Mutating an antibody Fv against a YtzH-like protein

The target is a YtzH-like protein from Bacillales, or possibly one domain of it: MPLNEQHQLTILQDILKNHQVDCCGTVSECQQLERLIQSLIGNQQVDEQMKNTLMDVYNYSLNAQNSKNMDDHINQHQDRLSMWIDDLNNYNMT

The starting Fv, numbered sequentially along its heavy (H:) and light (L:) chains, is: VH: EVQLEESGPELVKPGASVKISCKASGYTFKDYAINWLRQKPGQGLEWIGWVNTRYNLNNEKFKDKATLTADTSSSIVYMHLSSLTSDDNAVYFCTRENKLGPFAYWGEGTLLTVSS VL: DILMTQTPLSLPVSLGDQASISCRSSQSLVNYFGINRLEWYLQKPGQSPTLLIYKASNRDSGVPDRFSGSGSGTDFTLKISRVEAEDLGVYYCFQDLQDPLTFGAGTKLEVK

Nothing here is measured in a laboratory: every structure and every effect of a mutation is a computed prediction.

Step 1 makes the mutation H:A33N in CDR-H1, and predicted affinity holds steady. H:Ala33 hydrogen bonds to the target's Ser28 through its backbone, which a new side chain need not disturb. Asparagine keeps that bond and also rests against Ser28. Two more hydrogen bonds appear, from the H:Asp31 backbone to Ser28 and from L:Asp99 to the target's Gln32. These extra contacts bring no clear advantage, so the starting Fv remains the working design.

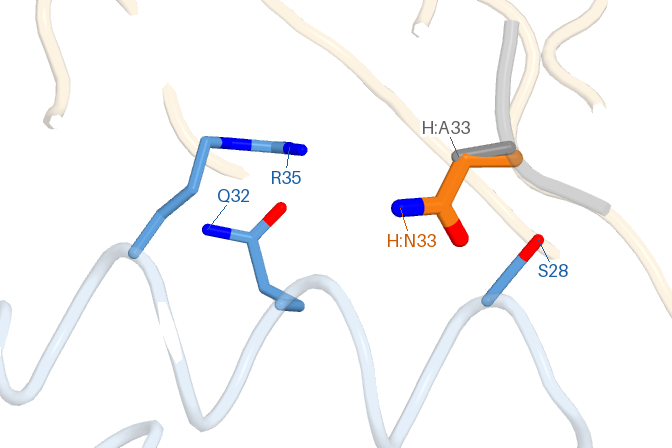
H:A33N near the target's Ser28, Gln32 and Arg35, with the old side chain in gray, the new one in orange and target residues in blue. Each close-up shows one of several predicted models, with close polar atoms joined by dashes; only those that persist from model to model count as bonds in the text.

In step 2, H:N52K in CDR-H2 is predicted to impair binding. H:Asn52 only grazes the target's Ser28 and Glu29. A lysine might be expected to pair with that glutamate, but the mutant cannot be placed on the target with confidence, so there are no reliable new contacts to examine. One possibility is that the longer, charged side chain does not fit here. Asparagine stays.

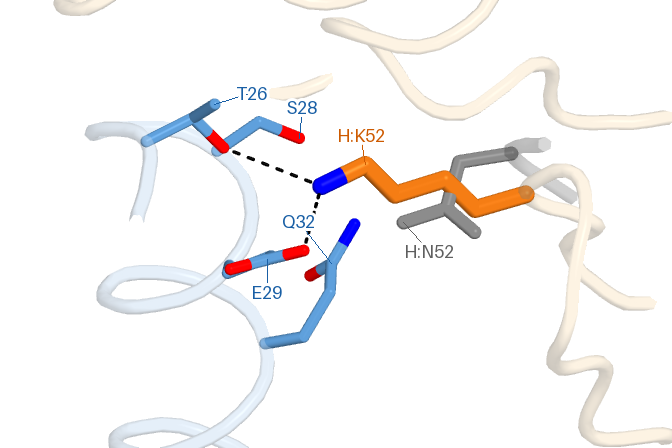
H:N52K beside the target's Thr26, Ser28, Glu29 and Gln32.

Step 3 tries H:Y55R in the same loop, and the mutant ranks level with the working design. H:Tyr55 lies against Ile11, Asp14 and Ile15 on a target helix, hydrogen bonding to Asn18 and to the Asp14 backbone. Arginine keeps the interactions with Asp14 and Ile15 but gives up Ile11 and Asn18. Elsewhere, H:Leu57 leaves the target's His7, L:Gln98 leaves Gln38, and L:Asn31 loses its hydrogen bond to Tyr58. Arginine's long aliphatic stem may stand in for part of the ring, but with nothing gained, tyrosine is retained.

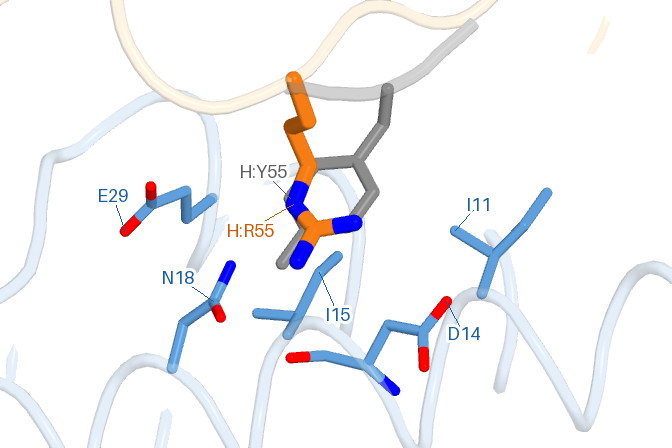
H:Y55R with the target's Ile11, Asp14, Ile15 and Asn18.

With L:D96E in CDR-L3, step 4 leaves predicted binding essentially unchanged. L:Asp96 makes only marginal contact with the target's Arg35, whereas glutamate, one methylene longer, reaches it to form a salt bridge. The cost of desolvating two charges and ordering a flexible side chain may cancel the attraction. The mutation is not kept.

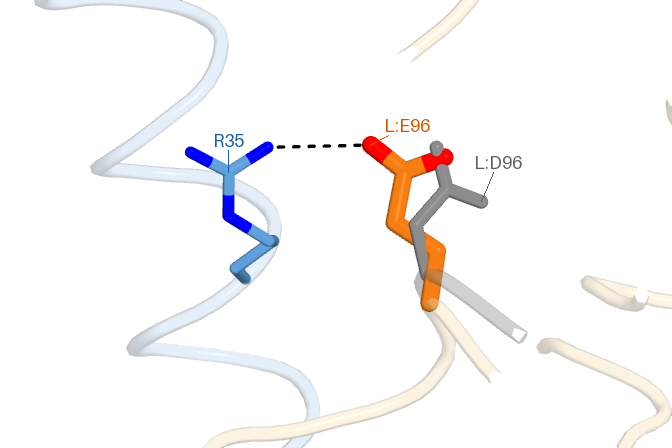
L:D96E next to the target's Arg35.

Step 5 introduces L:D99K, also in CDR-L3, and predicted affinity falls. L:Asp99 forms a salt bridge with the target's Arg35 and a backbone hydrogen bond to Ser39. With lysine, no dependable arrangement of the complex emerges. Repulsion is a reasonable inference, since the mutation puts a positive charge beside the arginine. A charge reversal cannot show whether the original salt bridge is itself needed, because it removes an attraction and adds a repulsion at once. The mutation is discarded.

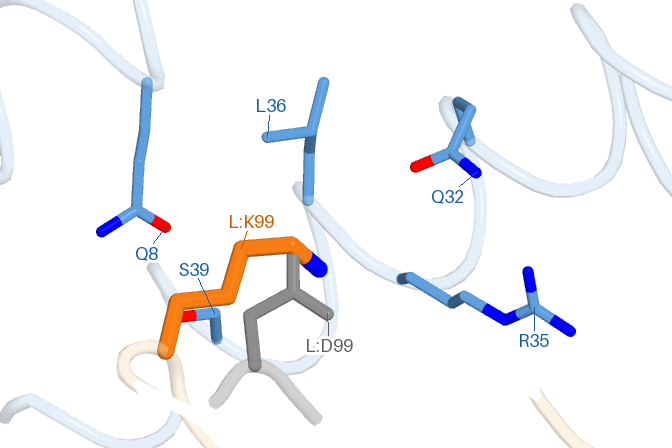
L:D99K among the target's Gln32, Arg35, Leu36 and Ser39.

Step 6, L:L101T in CDR-L3, neither raises nor lowers the ranking appreciably. L:Leu101 just brushes the target's Arg35, and the smaller threonine has no consistent contact with the target. Around it, H:Glu97 gains a hydrogen bond to Gln32, L:Asn31 switches its hydrogen bond from Tyr58 to Gln38, and L:Gln98 moves off Gln38. The salt bridge between L:Asp99 and Arg35 also disappears with no net penalty, a hint that it is replaceable. The working design keeps leucine.

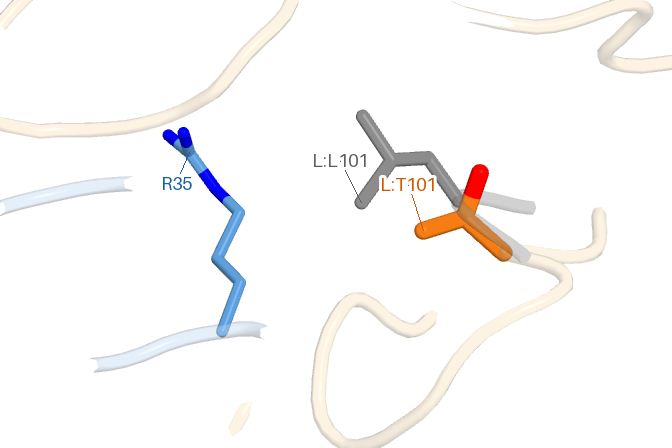
L:L101T near the target's Arg35.

In step 7, the CDR-H1 mutation H:K30Q gives a design about as likely to bind, by the model. H:Lys30 sits at the rim of the interface, skimming Thr26 in a target loop, and glutamine skims both Thr26 and Ser28. Further away, H:Glu97 gains a hydrogen bond to Gln32, and L:Asn31 and the L:Asp96 backbone each gain one to Gln38, while L:Phe33 loses Leu62 and L:Gln98 loses Gln38. The charge at this peripheral position seems to matter little, and the mutation is set aside.

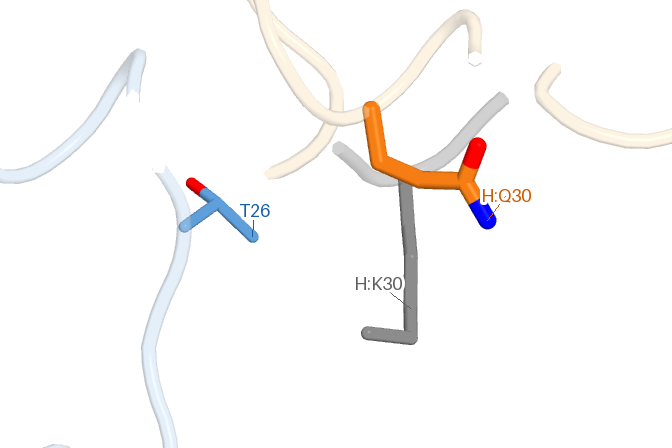
H:K30Q beside the target's Thr26.

Step 8 makes L:Y32F in CDR-L1, which is predicted to boost binding. L:Tyr32 packs against the target's Met55 and Tyr58. Phenylalanine keeps both partners and adds Gln38 and Ile41, so that the ring bridges two helical stretches of the target. The only chemical difference is the hydroxyl, which has no hydrogen bond to the target and would be costly to bury among largely nonpolar groups. Removing it probably lets the ring settle more fully into this patch. L:Y32F enters the working design.

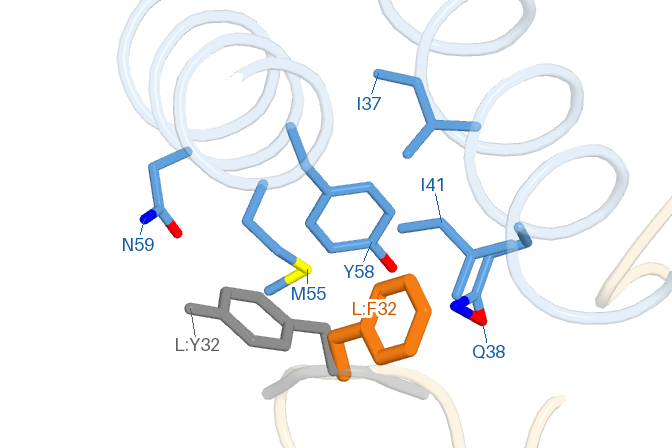
L:Y32F with the target's Gln38, Ile41, Met55 and Tyr58.

Step 9 adds L:Q98Y in CDR-L3, and the result ranks lower. In the working design, L:Gln98 lies along the target's Gln38 and Ser39 and hydrogen bonds to Asn43. Tyrosine retains only the Ser39 contact. The surroundings of the target's Arg35 change too: it gains a hydrogen bond from the L:Asp96 backbone, loses its salt bridge with L:Asp99, and lies close to the like charge of L:Arg37. A slender, flexible amide appears to suit this polar stretch of helix better than a rigid ring. Glutamine is kept.

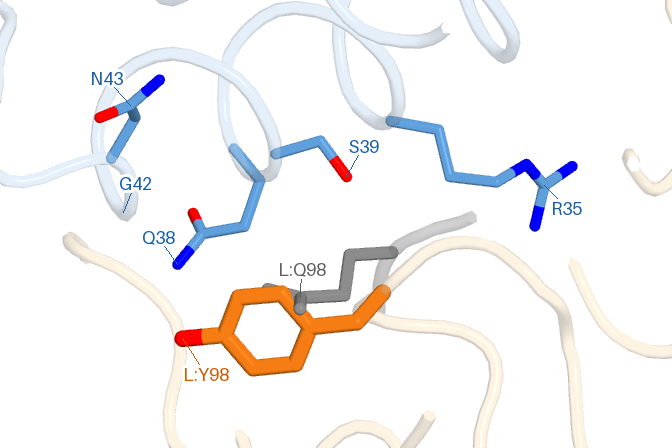
L:Q98Y along the target's Arg35, Gln38, Ser39 and Asn43.

In step 10, H:L100S in CDR-H3 has no clear effect on predicted affinity. H:Leu100 has only a glancing contact with the target's Gln31, and serine makes no lasting contact at all. A large hydrophobic side chain contributes little to an interface unless it is buried there, which may explain why this one is dispensable. The working design is unchanged.

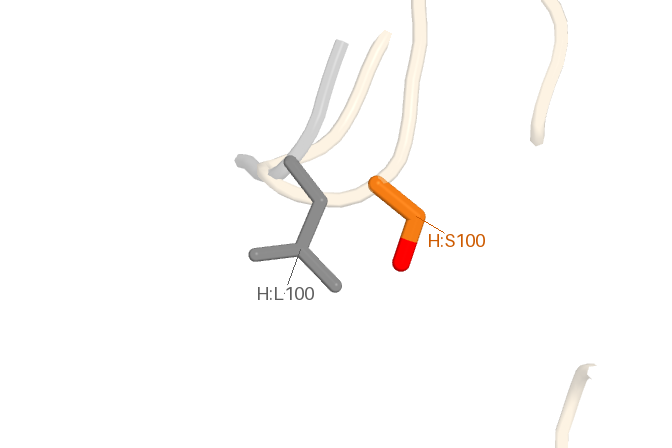
L100S on the heavy chain, with no target residue close enough to be drawn.

Step 11 returns to CDR-L3 with L:D99Y, and predicted affinity rises. The salt bridge from L:Asp99 to the target's Arg35 is gone, but tyrosine packs against Arg35 and Leu36, keeps the backbone hydrogen bond to Ser39 and adds another to Asn43. Meanwhile L:Asp96 takes over the salt bridge with Arg35 and also bonds to it through its backbone. These gains come despite L:Arg37 approaching Arg35, L:Leu101 losing contact with it, and H:Tyr55 losing its bond to the Asp14 backbone. Taken with step 5, the result suggests that this position does not need a negative charge but tolerates a positive one poorly. A neutral ring can cover both the arginine and the adjacent leucine while a neighbor supplies the countercharge. The working design now carries L:Y32F/D99Y.

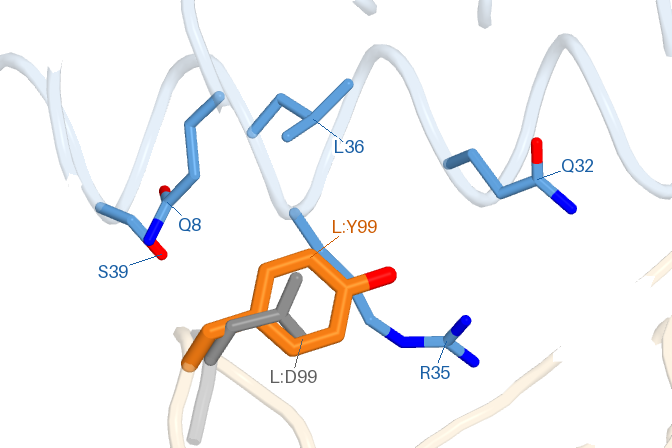
L:D99Y among the target's Gln32, Arg35, Leu36 and Ser39.

Step 12 tests H:N56E in CDR-H2, and the ranking stays about where it was. H:Asn56 hydrogen bonds to the target's His7 through its backbone, and glutamate does the same. Neither side chain takes part in that bond, so the added charge apparently has little to act on. The mutation is not carried forward.

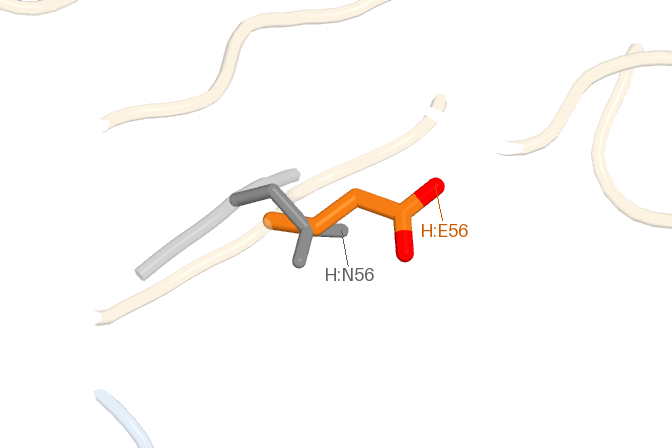
H:N56E, with no target residue near enough to appear.

Step 13 tries L:Q98Y again, now beside L:Tyr99, and it is predicted to diminish binding. This time the ring rests on the target's Gln38 and Gly42, giving up glutamine's contact with Ser39 and its hydrogen bond to Asn43. H:Tyr55 regains its bond to the Asp14 backbone, which evidently does not compensate. The ring has different contacts in steps 9 and 13, but the Asn43 bond is lost in both, supporting the inference that the glutamine amide is useful here. L:Gln98 stays.

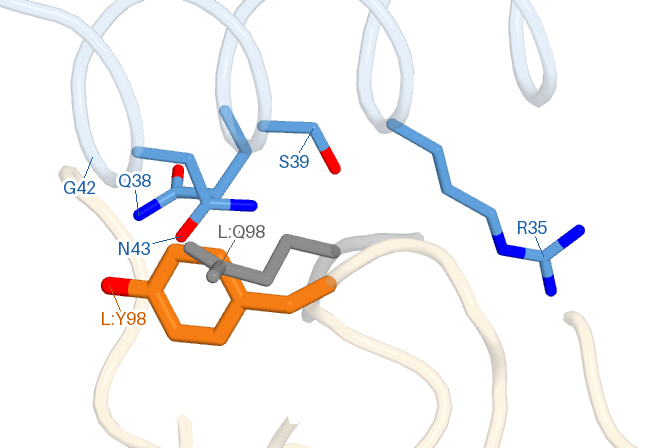
L:Q98Y with the target's Gln38, Ser39, Gly42 and Asn43.

In step 14, H:W50L in CDR-H2 leaves the design no more or less likely to bind, by the model. H:Trp50 packs against the target's Gln32, and the smaller leucine still reaches it. H:Tyr55 shifts, giving up its packing on Asp14 and its bond to Asn18 to pack against and hydrogen bond with Gln32. H:Leu57 loses Ile11, and H:Asp31 picks up Thr26. The loop seems able to rearrange around a smaller hydrophobic residue at little cost or benefit, and tryptophan is retained.

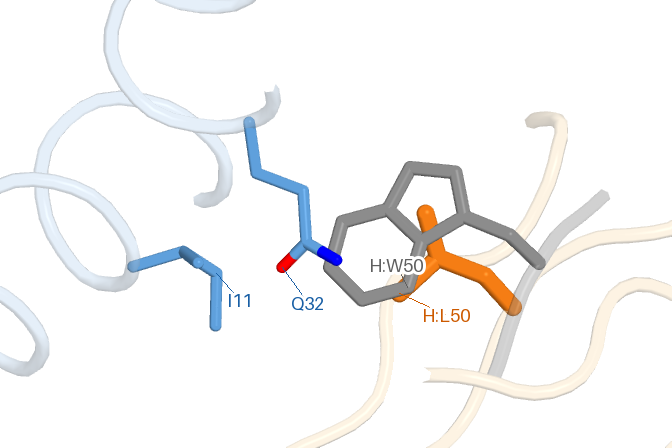
H:W50L near the target's Ile11 and Gln32.

Step 15 makes L:F33S in CDR-L1, and the mutant ranks higher. L:Phe33 packs against the target's Tyr58, Asn59 and Leu62, whereas serine only brushes Tyr58 and Leu62. The contacts do not explain this outcome, since packing is lost and nothing new replaces it. The bulky ring may strain the loop or hinder its neighbor L:Phe32, but that is conjecture. The working design becomes L:Y32F/F33S/D99Y.

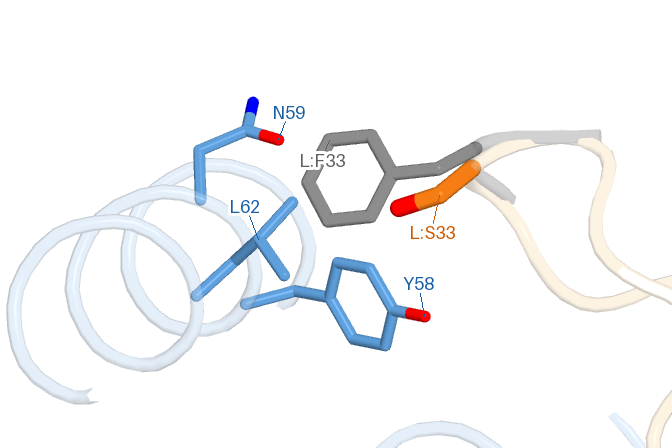
L:F33S facing the target's Tyr58, Asn59 and Leu62.

With H:K99E in CDR-H3, step 16 produces little change in predicted binding. H:Lys99 bonds to the target's Gln31 through its backbone, while glutamate makes only faint contact with Val27 and Gln31. H:Glu97 trades its salt bridge with Arg35 for a hydrogen bond to Ser28, and the backbone bonds from H:Ala33 to Ser28 and from H:Gly101 to Arg35 are lost. Unlike the charge reversal in step 5, this one involves no direct charged partner on the target, which may be why it is tolerated. Lysine remains.

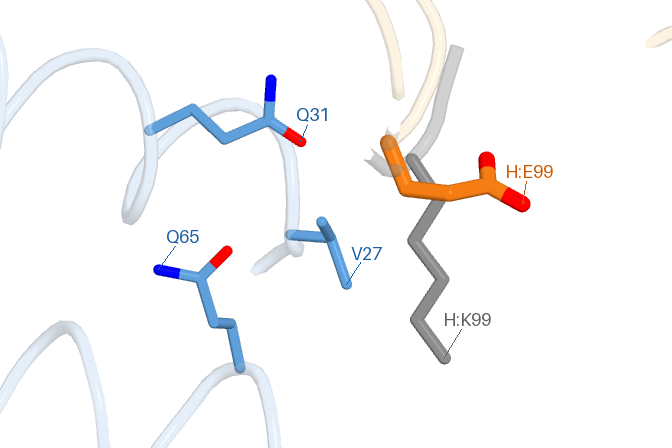
H:K99E beside the target's Val27, Gln31 and Gln65.

Step 17 introduces H:N56G in CDR-H2, and predicted affinity is much the same. The backbone hydrogen bond from H:Asn56 to the target's His7 gives way to slight contacts with His7 and Ile11. Together with step 12, this suggests that neither the side chain nor that bond contributes much. Asparagine is kept.

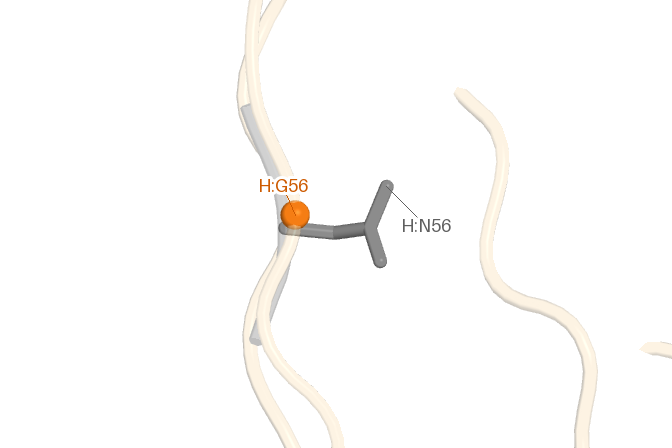
H:N56G, with no target residue within drawing range.

The best design overall is L:Y32F/F33S/D99Y, with the heavy chain unaltered. It ranks far higher than the starting Fv, and its interface is modelled with confidence. Its sequence is: VH: EVQLEESGPELVKPGASVKISCKASGYTFKDYAINWLRQKPGQGLEWIGWVNTRYNLNNEKFKDKATLTADTSSSIVYMHLSSLTSDDNAVYFCTRENKLGPFAYWGEGTLLTVSS VL: DILMTQTPLSLPVSLGDQASISCRSSQSLVNFSGINRLEWYLQKPGQSPTLLIYKASNRDSGVPDRFSGSGSGTDFTLKISRVEAEDLGVYYCFQDLQYPLTFGAGTKLEVK

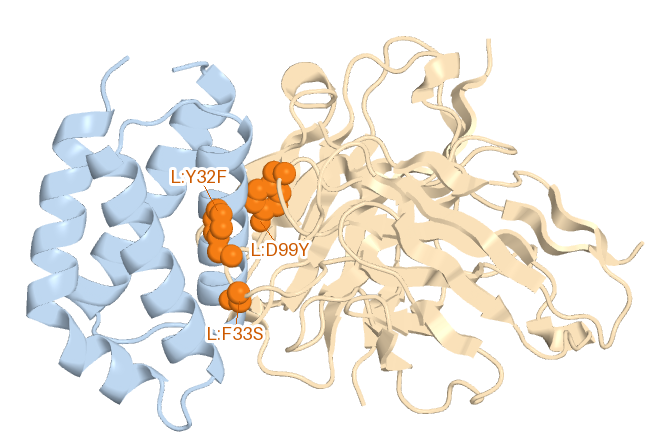
The whole final complex, with the target in pale blue, the Fv in pale orange and the side chains that differ from the start as orange spheres.

On this mostly helical target surface, the predictions favor well-placed aromatic rings in the light chain. L:32 does better as phenylalanine than as tyrosine, nestled among the target's Gln38, Ile41, Met55 and Tyr58, while L:33 does better as a small serine than as a second ring. L:99 prefers tyrosine over the target's Arg35, Leu36 and Ser39, with the acidic L:Asp96 and H:Glu97 balancing the arginine's charge. Between them, L:Leu97 rests on Gln38, and L:98 favors a glutamine that can hydrogen bond to Asn43.

The heavy chain holds the rest of the modelled interface. H:Tyr55 and H:Leu57 cover the target helix around Ile11, H:Arg54 pairs with Asp22, H:Trp50 rests on Gln32, and backbone groups in CDR-H1 and CDR-H3 bond to Ser28, Gln31 and Arg35. The mutations tried at H:30, H:33, H:50, H:55, H:56, H:99, H:100, L:96 and L:101 are tolerated without predicted gain. The predictions argue against lysine at H:52 or L:99 and against tyrosine at L:98, and they give no reason to add a contact merely for its own sake.